# Substitutions in a nanobody against the ribosomal silencing factor RsfS

The target, bacterial RsfS: MNSSKLSKFIAKSMDGKKAENIIIINLKKIKNSVTDYFVLATGNSNIHIESIANGIEYDVFKKFNEKPWNKEGVNNSEWVLIDFINVVAHIFNPDTRETYNLEKLWGDGDLINNNNEKK

The starting nanobody (VHH): EVQLVESGGGLVQPGGSLTLSCAASGSSISDYIMAWYRQAPGKKRELVAGIIDEENIVYMDSVKGRFTISRDNAKNSVYLQMNSLRAEDTAVYYCAAFPIYRVVRLLAYWGQGTLVTVSS

The predicted pose of the binder on its target:
């Protein structure tokens, strides 16, 4: 499975569920990274975050017949991650996204394209 | 699973310096991306600095040029050198670890925090 293609498909799935501030972070140039991409998005409620996460799982399975390797954070739904090995989706509520700031933590000016984030 | 213990906080005058330490146990920090976060009174926790490896270090703009993050894998420790401290740097500082490998059962591991107070 091409990880770039999967990352873009996941972003489209997130957009279809009305996720906000969707960005893709390219991790391929980071030494020792075990995944190729993060796809970040914001949901505005626990129910919305769960809907986005379930939508990703459904859409990826329907399109590619693939299930996630792992899923974390479902019980709290303030931050859900879905690990497809080469791509990891992250869905946050707004406060949790601001706190962790993964786009800054995992990005630098030479490797990760944060230009798609509008503030 | 990794356990993190911060130390080195204290009271310091504006313009002063402190070094924070984060000692890790239970796992090697080489398996983690290490970061410092802080939470000022009445504010949300925010990223301060992160170190992915020796070539990939990030700082928030508010601390760039004043703070230096480093890691010592042999001592299983992460450090934050804080220079030219300002009143707005007053906060509880937390060490955080983000797994690099396929152990993704927790979103992040946190220490208990160390208080830094910058006051005249």

The site has two main surfaces. The binder's framework lies against a helical stretch of the target running from Asp95 to Trp106, while its CDR3 reaches onto the target strands bearing Glu72, Trp79, Leu81 and Asp83. Alongside, a target loop presents Ile30 and Val34 to CDR2 and CDR3.

Every structure and binding outcome here is computed, and nothing has been measured. Numbering is sequential along each chain. Each variant is built on the parent sequence, meaning the best design so far, and compared with it.

## 1. p.Gly50Leu

The binder's Gly50, in CDR2, just grazes target Leu105. With p.Gly50Leu, binding is predicted to be far looser than for the parent sequence. The model cannot place this variant reliably, so there are no contacts to read. Perhaps the position has no room for leucine.

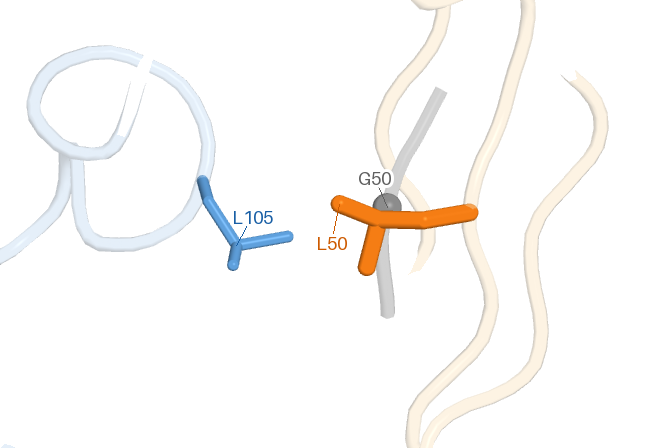
The p.Gly50Leu substitution beside target Leu105, with the old residue gray, the new one orange and the target blue. In every panel, a dashed line is a polar contact in that particular model; a bond that most other predictions lack is treated as absent in the text.

## 2. p.Ile33Ala

In CDR1, Ile33 rests on target Trp106. Against the parent sequence, p.Ile33Ala is predicted to bind far more strongly, and it is carried forward. Alanine keeps the tryptophan contact, and binder Arg102 now reaches target Trp69. The smaller side chain probably lets the surfaces settle together.

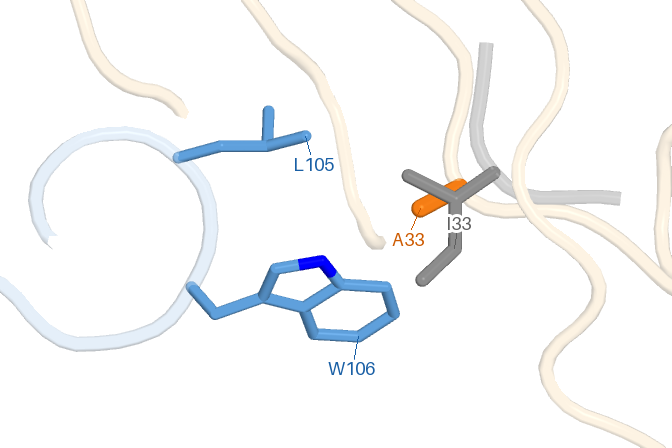
The p.Ile33Ala substitution with target Leu105 and Trp106.

## 3. p.Arg102Gln

CDR3's Arg102 forms a salt bridge with target Asp83, hydrogen-bonds to the backbone of target Val34 and Ile85, and lies against Trp69. Predicted binding after p.Arg102Gln is weaker. Glutamine holds no lasting contact, and binder Leu107 loses its backbone hydrogen bond to target Glu72. The likely cost is losing arginine's interactions with nothing in exchange.

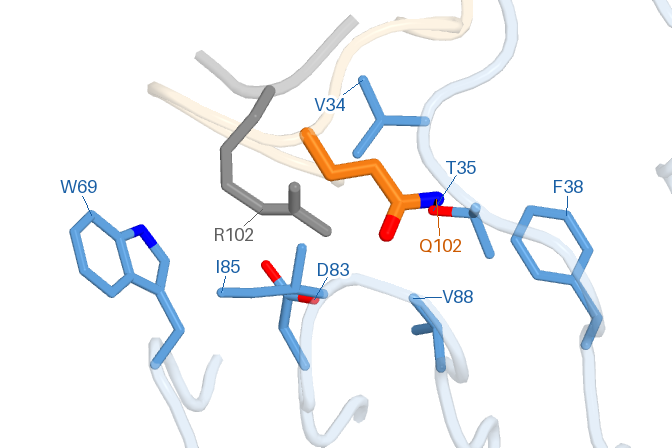
The p.Arg102Gln substitution among target Val34, Trp69, Asp83 and Ile85.

## 4. p.Ile52Lys

Ile52 in CDR2 sits against target Ile30 and Trp106. In the presence of p.Ile52Lys, modelled binding appears diminished. Lysine keeps both contacts and adds hydrogen bonds with target Asn32 and Leu105, but the backbone bond between binder Ile100 and target Val34 goes. Partly burying a charge among hydrophobic groups may cost more than the new bonds return.

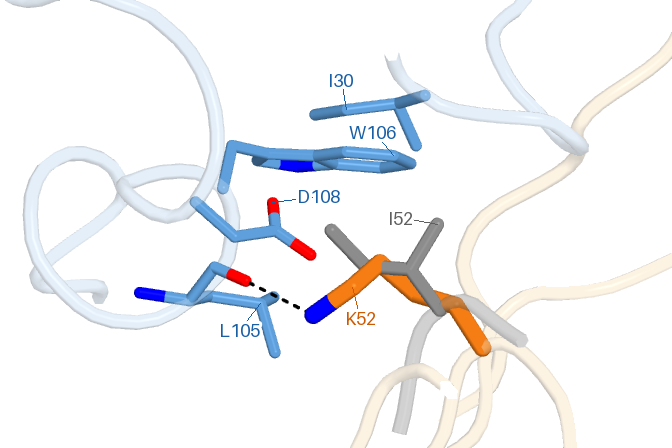
The p.Ile52Lys substitution with target Ile30, Leu105 and Trp106.

## 5. p.Ile100Arg

CDR3's Ile100 touches target Trp106 and pairs backbone to backbone with target Val34. In this model, p.Ile100Arg leaves the binder no better or worse, and it is not kept. Arginine gives up both contacts for a hydrogen bond to the backbone of target Lys31, apparently an even trade.

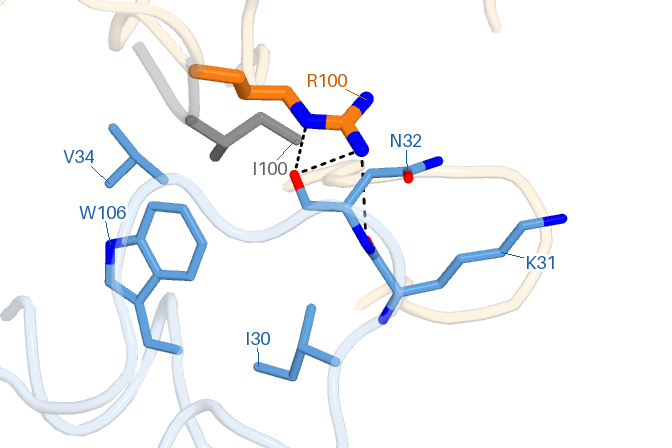
The p.Ile100Arg substitution with target Lys31, Val34 and Trp106.

## 6. p.Val104Thr

Val104 in CDR3 only brushes target Asn70. Bearing p.Val104Thr, the binder is expected to bind less strongly. Threonine makes only glancing contacts, while binder Ile100 and Arg102 lose hydrogen bonds to target Val34 and Ile85, respectively. That suggests an indirect effect on the loop's shape.

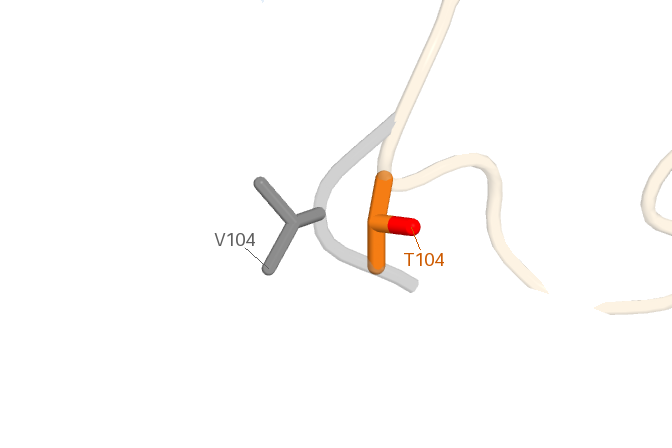
The p.Val104Thr substitution, with no target residue near enough to draw.

## 7. p.Arg105Leu

CDR3's Arg105 lies at the fringe of target Glu72. The prediction flags p.Arg105Leu as probably looser than the parent sequence. Leucine merely skims target Glu72 and Trp79, and binder Arg102 loses its salt bridge and its bond to target Ile85. A hydrophobic residue here may shift the loop without burying much itself.

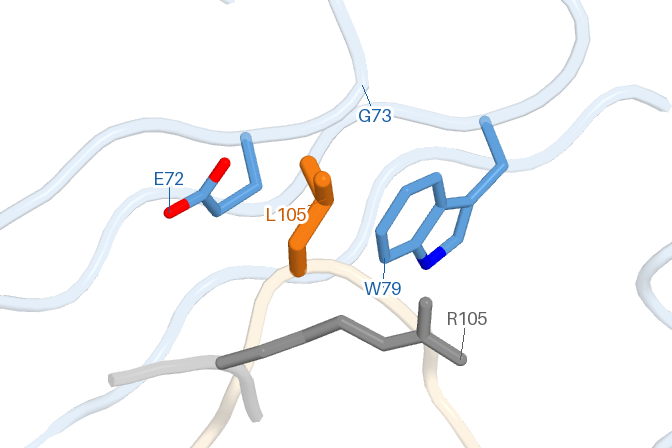
The p.Arg105Leu substitution with target Glu72, Gly73 and Trp79.

## 8. p.Ile52Tyr

Here an aromatic ring replaces binder Ile52, against target Ile30 and Trp106. Compared with the parent sequence, computed binding is far weaker. Tyrosine retains those contacts and hydrogen-bonds to the backbone of target Leu105 and Trp106, yet binder Lys44 loses a salt bridge to target Glu98 and binder Ile100 loses its backbone bond. As with lysine, a larger side chain may displace the binder.

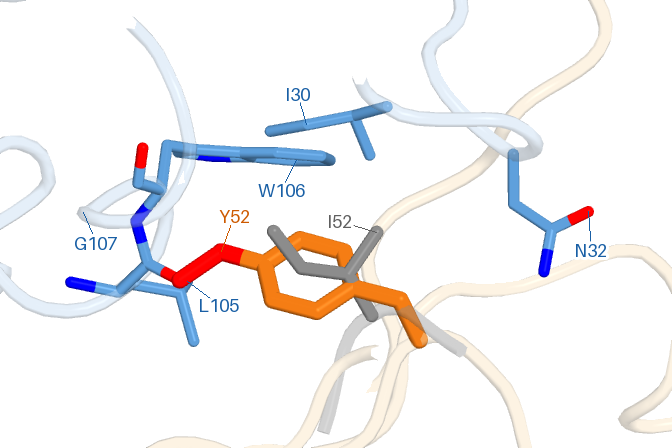
The p.Ile52Tyr substitution with target Ile30, Asn32, Leu105 and Trp106.

## 9. p.Tyr101Thr/p.Arg102Gln/p.Leu107Lys

In CDR3, Tyr101 grazes target Val34, Arg102 pairs with target Asp83, and Leu107 covers target Glu72, Val74, Trp79 and Leu81. Predicted binding after all three substitutions is about the same, and the parent sequence stands. Threonine and glutamine hardly reach the target, and lysine has no stable partner. The contacts do not explain this tolerance, especially as p.Arg102Gln alone is unfavorable.

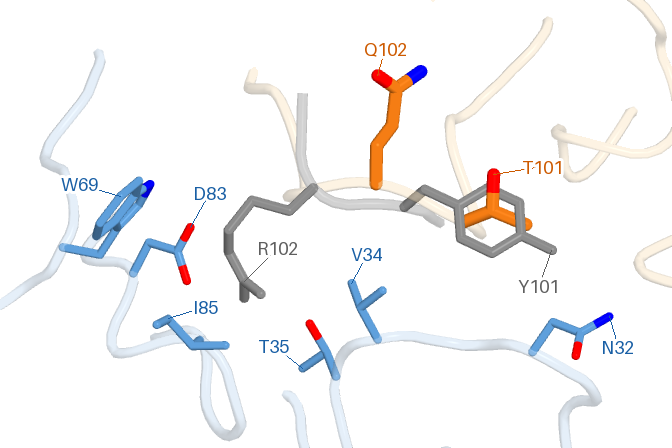
The p.Tyr101Thr/p.Arg102Gln substitutions with target Asn32, Val34, Trp69 and Asp83.

## 10. p.Tyr101Ser/p.Arg102Phe/p.Leu106Tyr

Binder Tyr101 and Arg102 change again, now with Leu106, which lies on target Leu81, Asp83 and Val88 and bonds through its backbone to target Glu72. With these substitutions, modelled binding appears diminished. Serine and phenylalanine only skim target Val34, tyrosine finds no steady contact, and binder positions 106 and 107 both lose their bonds to Glu72. CDR3 seems to loosen, though no single substitution can be blamed.

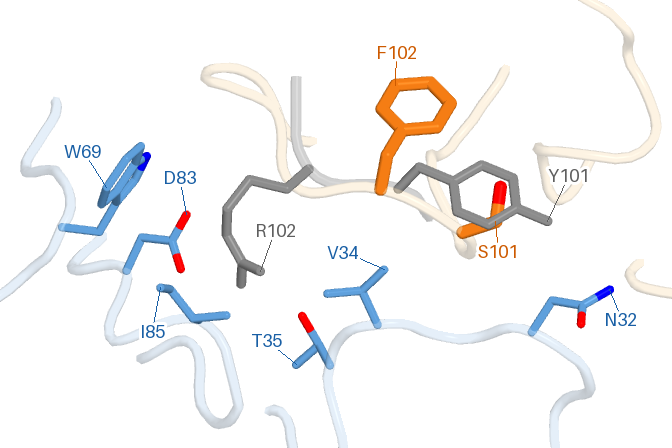
The p.Tyr101Ser/p.Arg102Phe substitutions with target Asn32, Val34, Trp69 and Asp83.

## 11. p.Arg105Tyr

Tyrosine now replaces binder Arg105, which scarcely meets target Glu72. In this model, p.Arg105Tyr leaves the binder worse at binding. The ring does settle against Glu72, but binder Leu106 loses its backbone hydrogen bond to that residue, and binder Ile100 its bond to target Val34. The added packing probably comes at the backbone's expense.

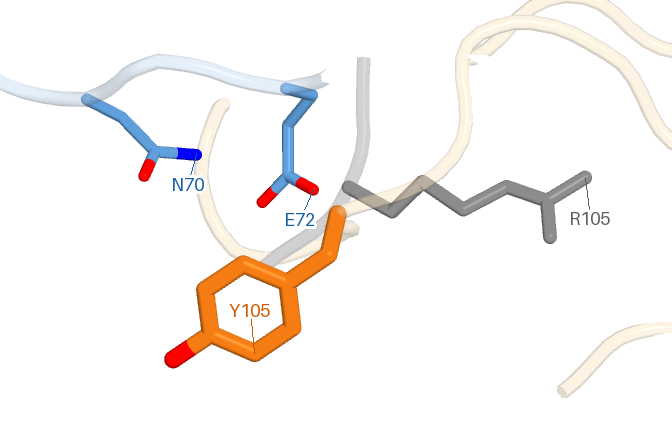
The p.Arg105Tyr substitution with target Asn70 and Glu72.

## 12. p.Asn56Glu

Asn56 in CDR2 has no consistent partner on the target. Bearing p.Asn56Glu, the binder is predicted to bind less strongly. Glutamate approaches target Lys29 without forming a salt bridge, and binder Ile100 loses its backbone bond. These small changes offer no clear explanation.

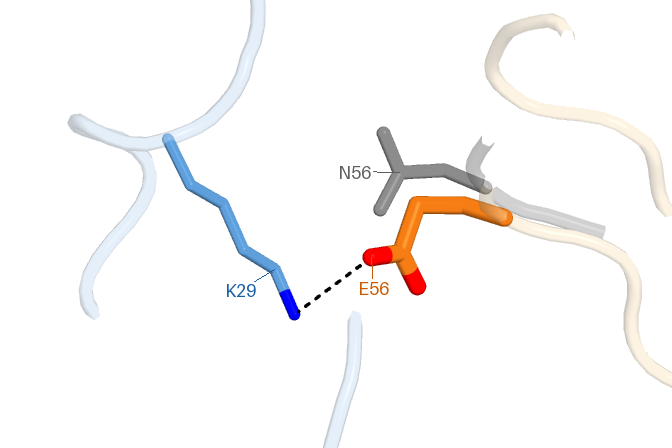
The p.Asn56Glu substitution beside target Lys29.

## 13. p.Leu106Gly

This removes the side chain that binder Leu106 lays across target Leu81, Asp83 and Val88. The prediction marks p.Leu106Gly as probably tighter, and it joins the parent sequence. Glycine keeps the backbone bond to target Glu72, while binder Asn56, Phe98 and Arg105 gain contacts with target Ile30, Trp79 and Asn70, respectively. A smaller, more flexible residue may let CDR3 reseat. Binder Ile100's backbone bond disappears here too, so its loss alone is unlikely to explain the earlier setbacks.

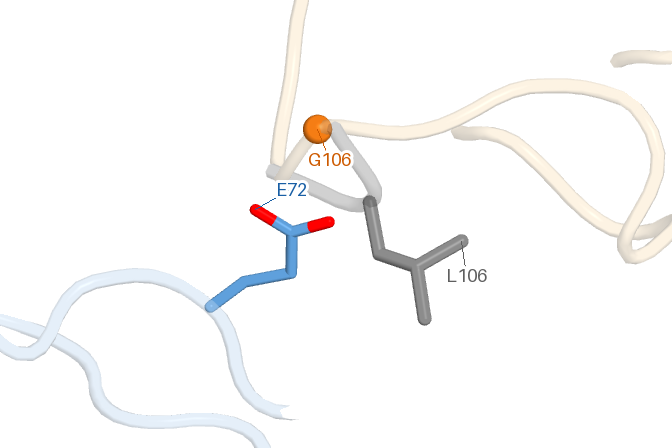
The p.Leu106Gly substitution near target Glu72, with the old binder overlaid on the new pose.

## 14. p.Asn56Asp/p.Arg105Lys/p.Gly106Ser

Binder Asn56 now touches target Ile30, Arg105 hydrogen-bonds to target Asn70, and Gly106 bonds to target Glu72. Against the parent sequence, this variant is predicted to be far weaker. All three interactions go, and the new aspartate sits close to target Asp108. Charge repulsion and a disturbed CDR3 are both plausible causes, but they cannot be separated.

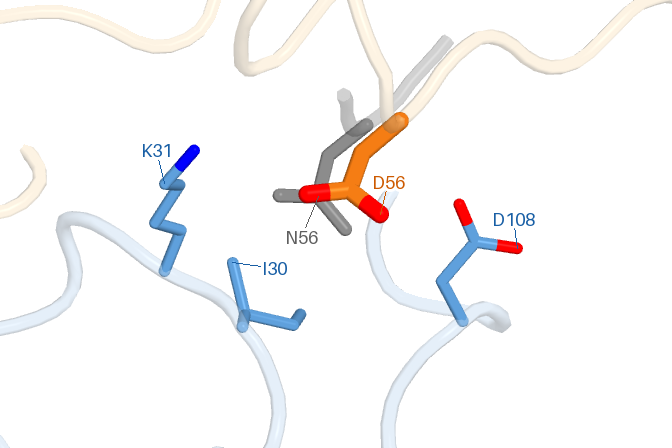
The p.Asn56Asp substitution with target Ile30, Lys31 and Asp108.

## 15. p.Val58Thr

CDR2's Val58 leans on target Leu105. Computed binding after p.Val58Thr is essentially the same, so valine stays. Threonine contacts target Lys104 and hydrogen-bonds to the Leu105 backbone, which perhaps just repays the cost of desolvating its hydroxyl.

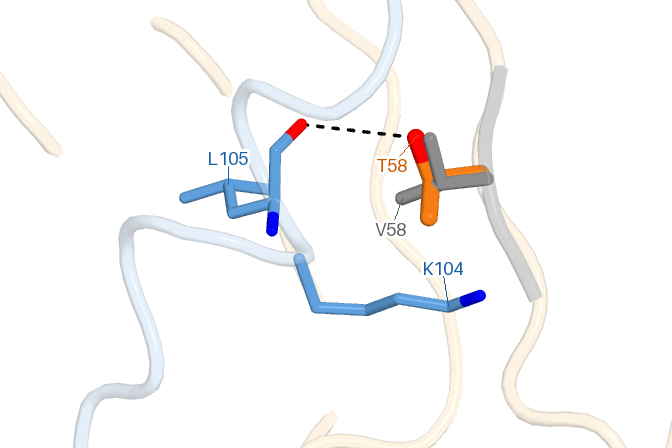
The p.Val58Thr substitution with target Lys104 and Leu105.

## 16. p.Ile52Pro/p.Ile100Arg/p.Arg102Gly

Binder Ile52 touches target Ile30 and shares target Trp106 with binder Ile100, while Arg102 holds its salt bridge to target Asp83. In the presence of these substitutions, modelled binding appears enhanced, and all three are carried forward. Proline fits against target Leu105 and Trp106, binder Arg100 and Asp53 both bond to the backbone of target Lys31, and Gly102 engages Asp83 through its own backbone. Glycine may allow a close approach that replaces the salt bridge, but the gain belongs to the set.

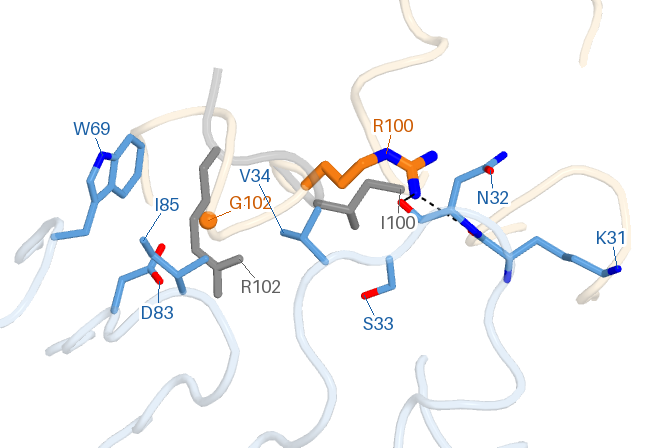
The p.Ile100Arg/p.Arg102Gly substitutions with target Lys31, Val34 and Asp83, the old binder overlaid on the new pose.

## 17. p.Gly102Leu

Leucine replaces binder Gly102, whose backbone bonds to target Asp83. In this model, p.Gly102Leu leaves the binder far worse at binding. Leucine reaches target Val34, but the Asp83 bond is lost, along with binder Tyr101's backbone bond to target Thr35. A bulky nonpolar group probably holds the loop away while offering the aspartate nothing.

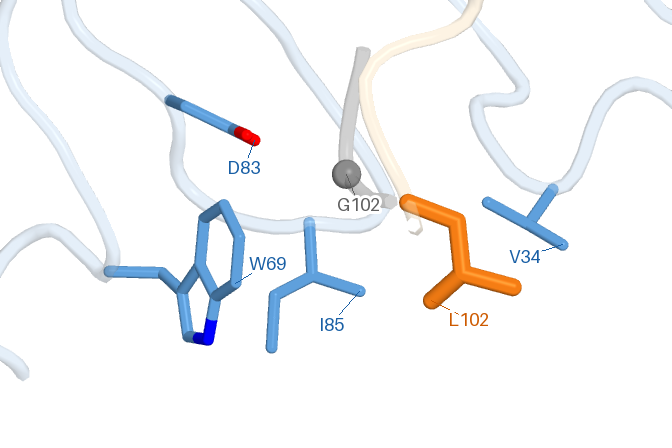
The p.Gly102Leu substitution with target Val34, Trp69, Asp83 and Ile85.

## What RsfS wants from a binder

The best design is variant 16, which carries p.Ile33Ala/p.Ile52Pro/p.Ile100Arg/p.Arg102Gly/p.Leu106Gly. Its interface is confidently modelled, and it is predicted to bind far better than the start.

Its sequence: EVQLVESGGGLVQPGGSLTLSCAASGSSISDYAMAWYRQAPGKKRELVAGIPDEENIVYMDSVKGRFTISRDNAKNSVYLQMNSLRAEDTAVYYCAAFPRYGVVRGLAYWGQGTLVTVSS

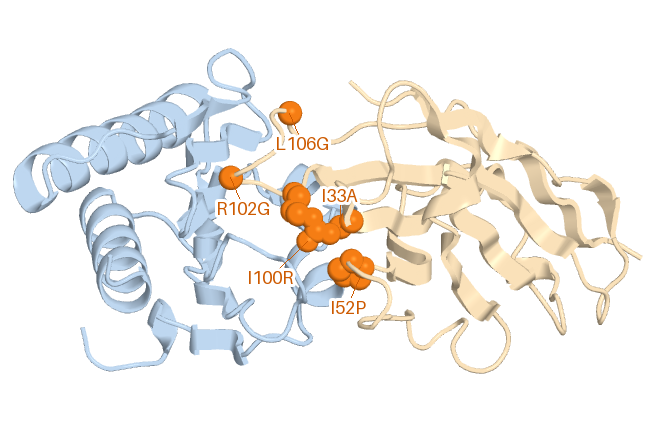
The final complex, with the target pale blue, the binder pale orange and the side chains that differ from the start as orange spheres.

The predictions favor aromatic and hydrophobic cover for the target's helical stretch. Binder Tyr37 and Trp110 pack against and hydrogen-bond to target Tyr100, while binder Leu47 and Phe98 meet target Leu105, though none of these four is varied here. Nearby, around target Leu105 and Trp106, compact binder residues do best: alanine at 33, glycine at 50 and, as part of a combination, proline at 52.

Across the target's strands, the predictions favor a CDR3 that binds through its backbone, with Gly102 at target Asp83 and Gly106 at target Glu72. Binder Tyr101 and Leu107 supply hydrophobic packing around target Leu81, and binder Arg105 supplies hydrogen bonds to target Trp69 and Asn70. Binder positions 58 and 100 are more forgiving.

In the binder, the predictions disfavor added bulk at 50 and 52, acidic residues at 56, leucine at 102, threonine at 104 and replacement of Arg105. An extra local contact is a poor guide on this surface, where taking a side chain away can improve the modelled fit of the whole interface.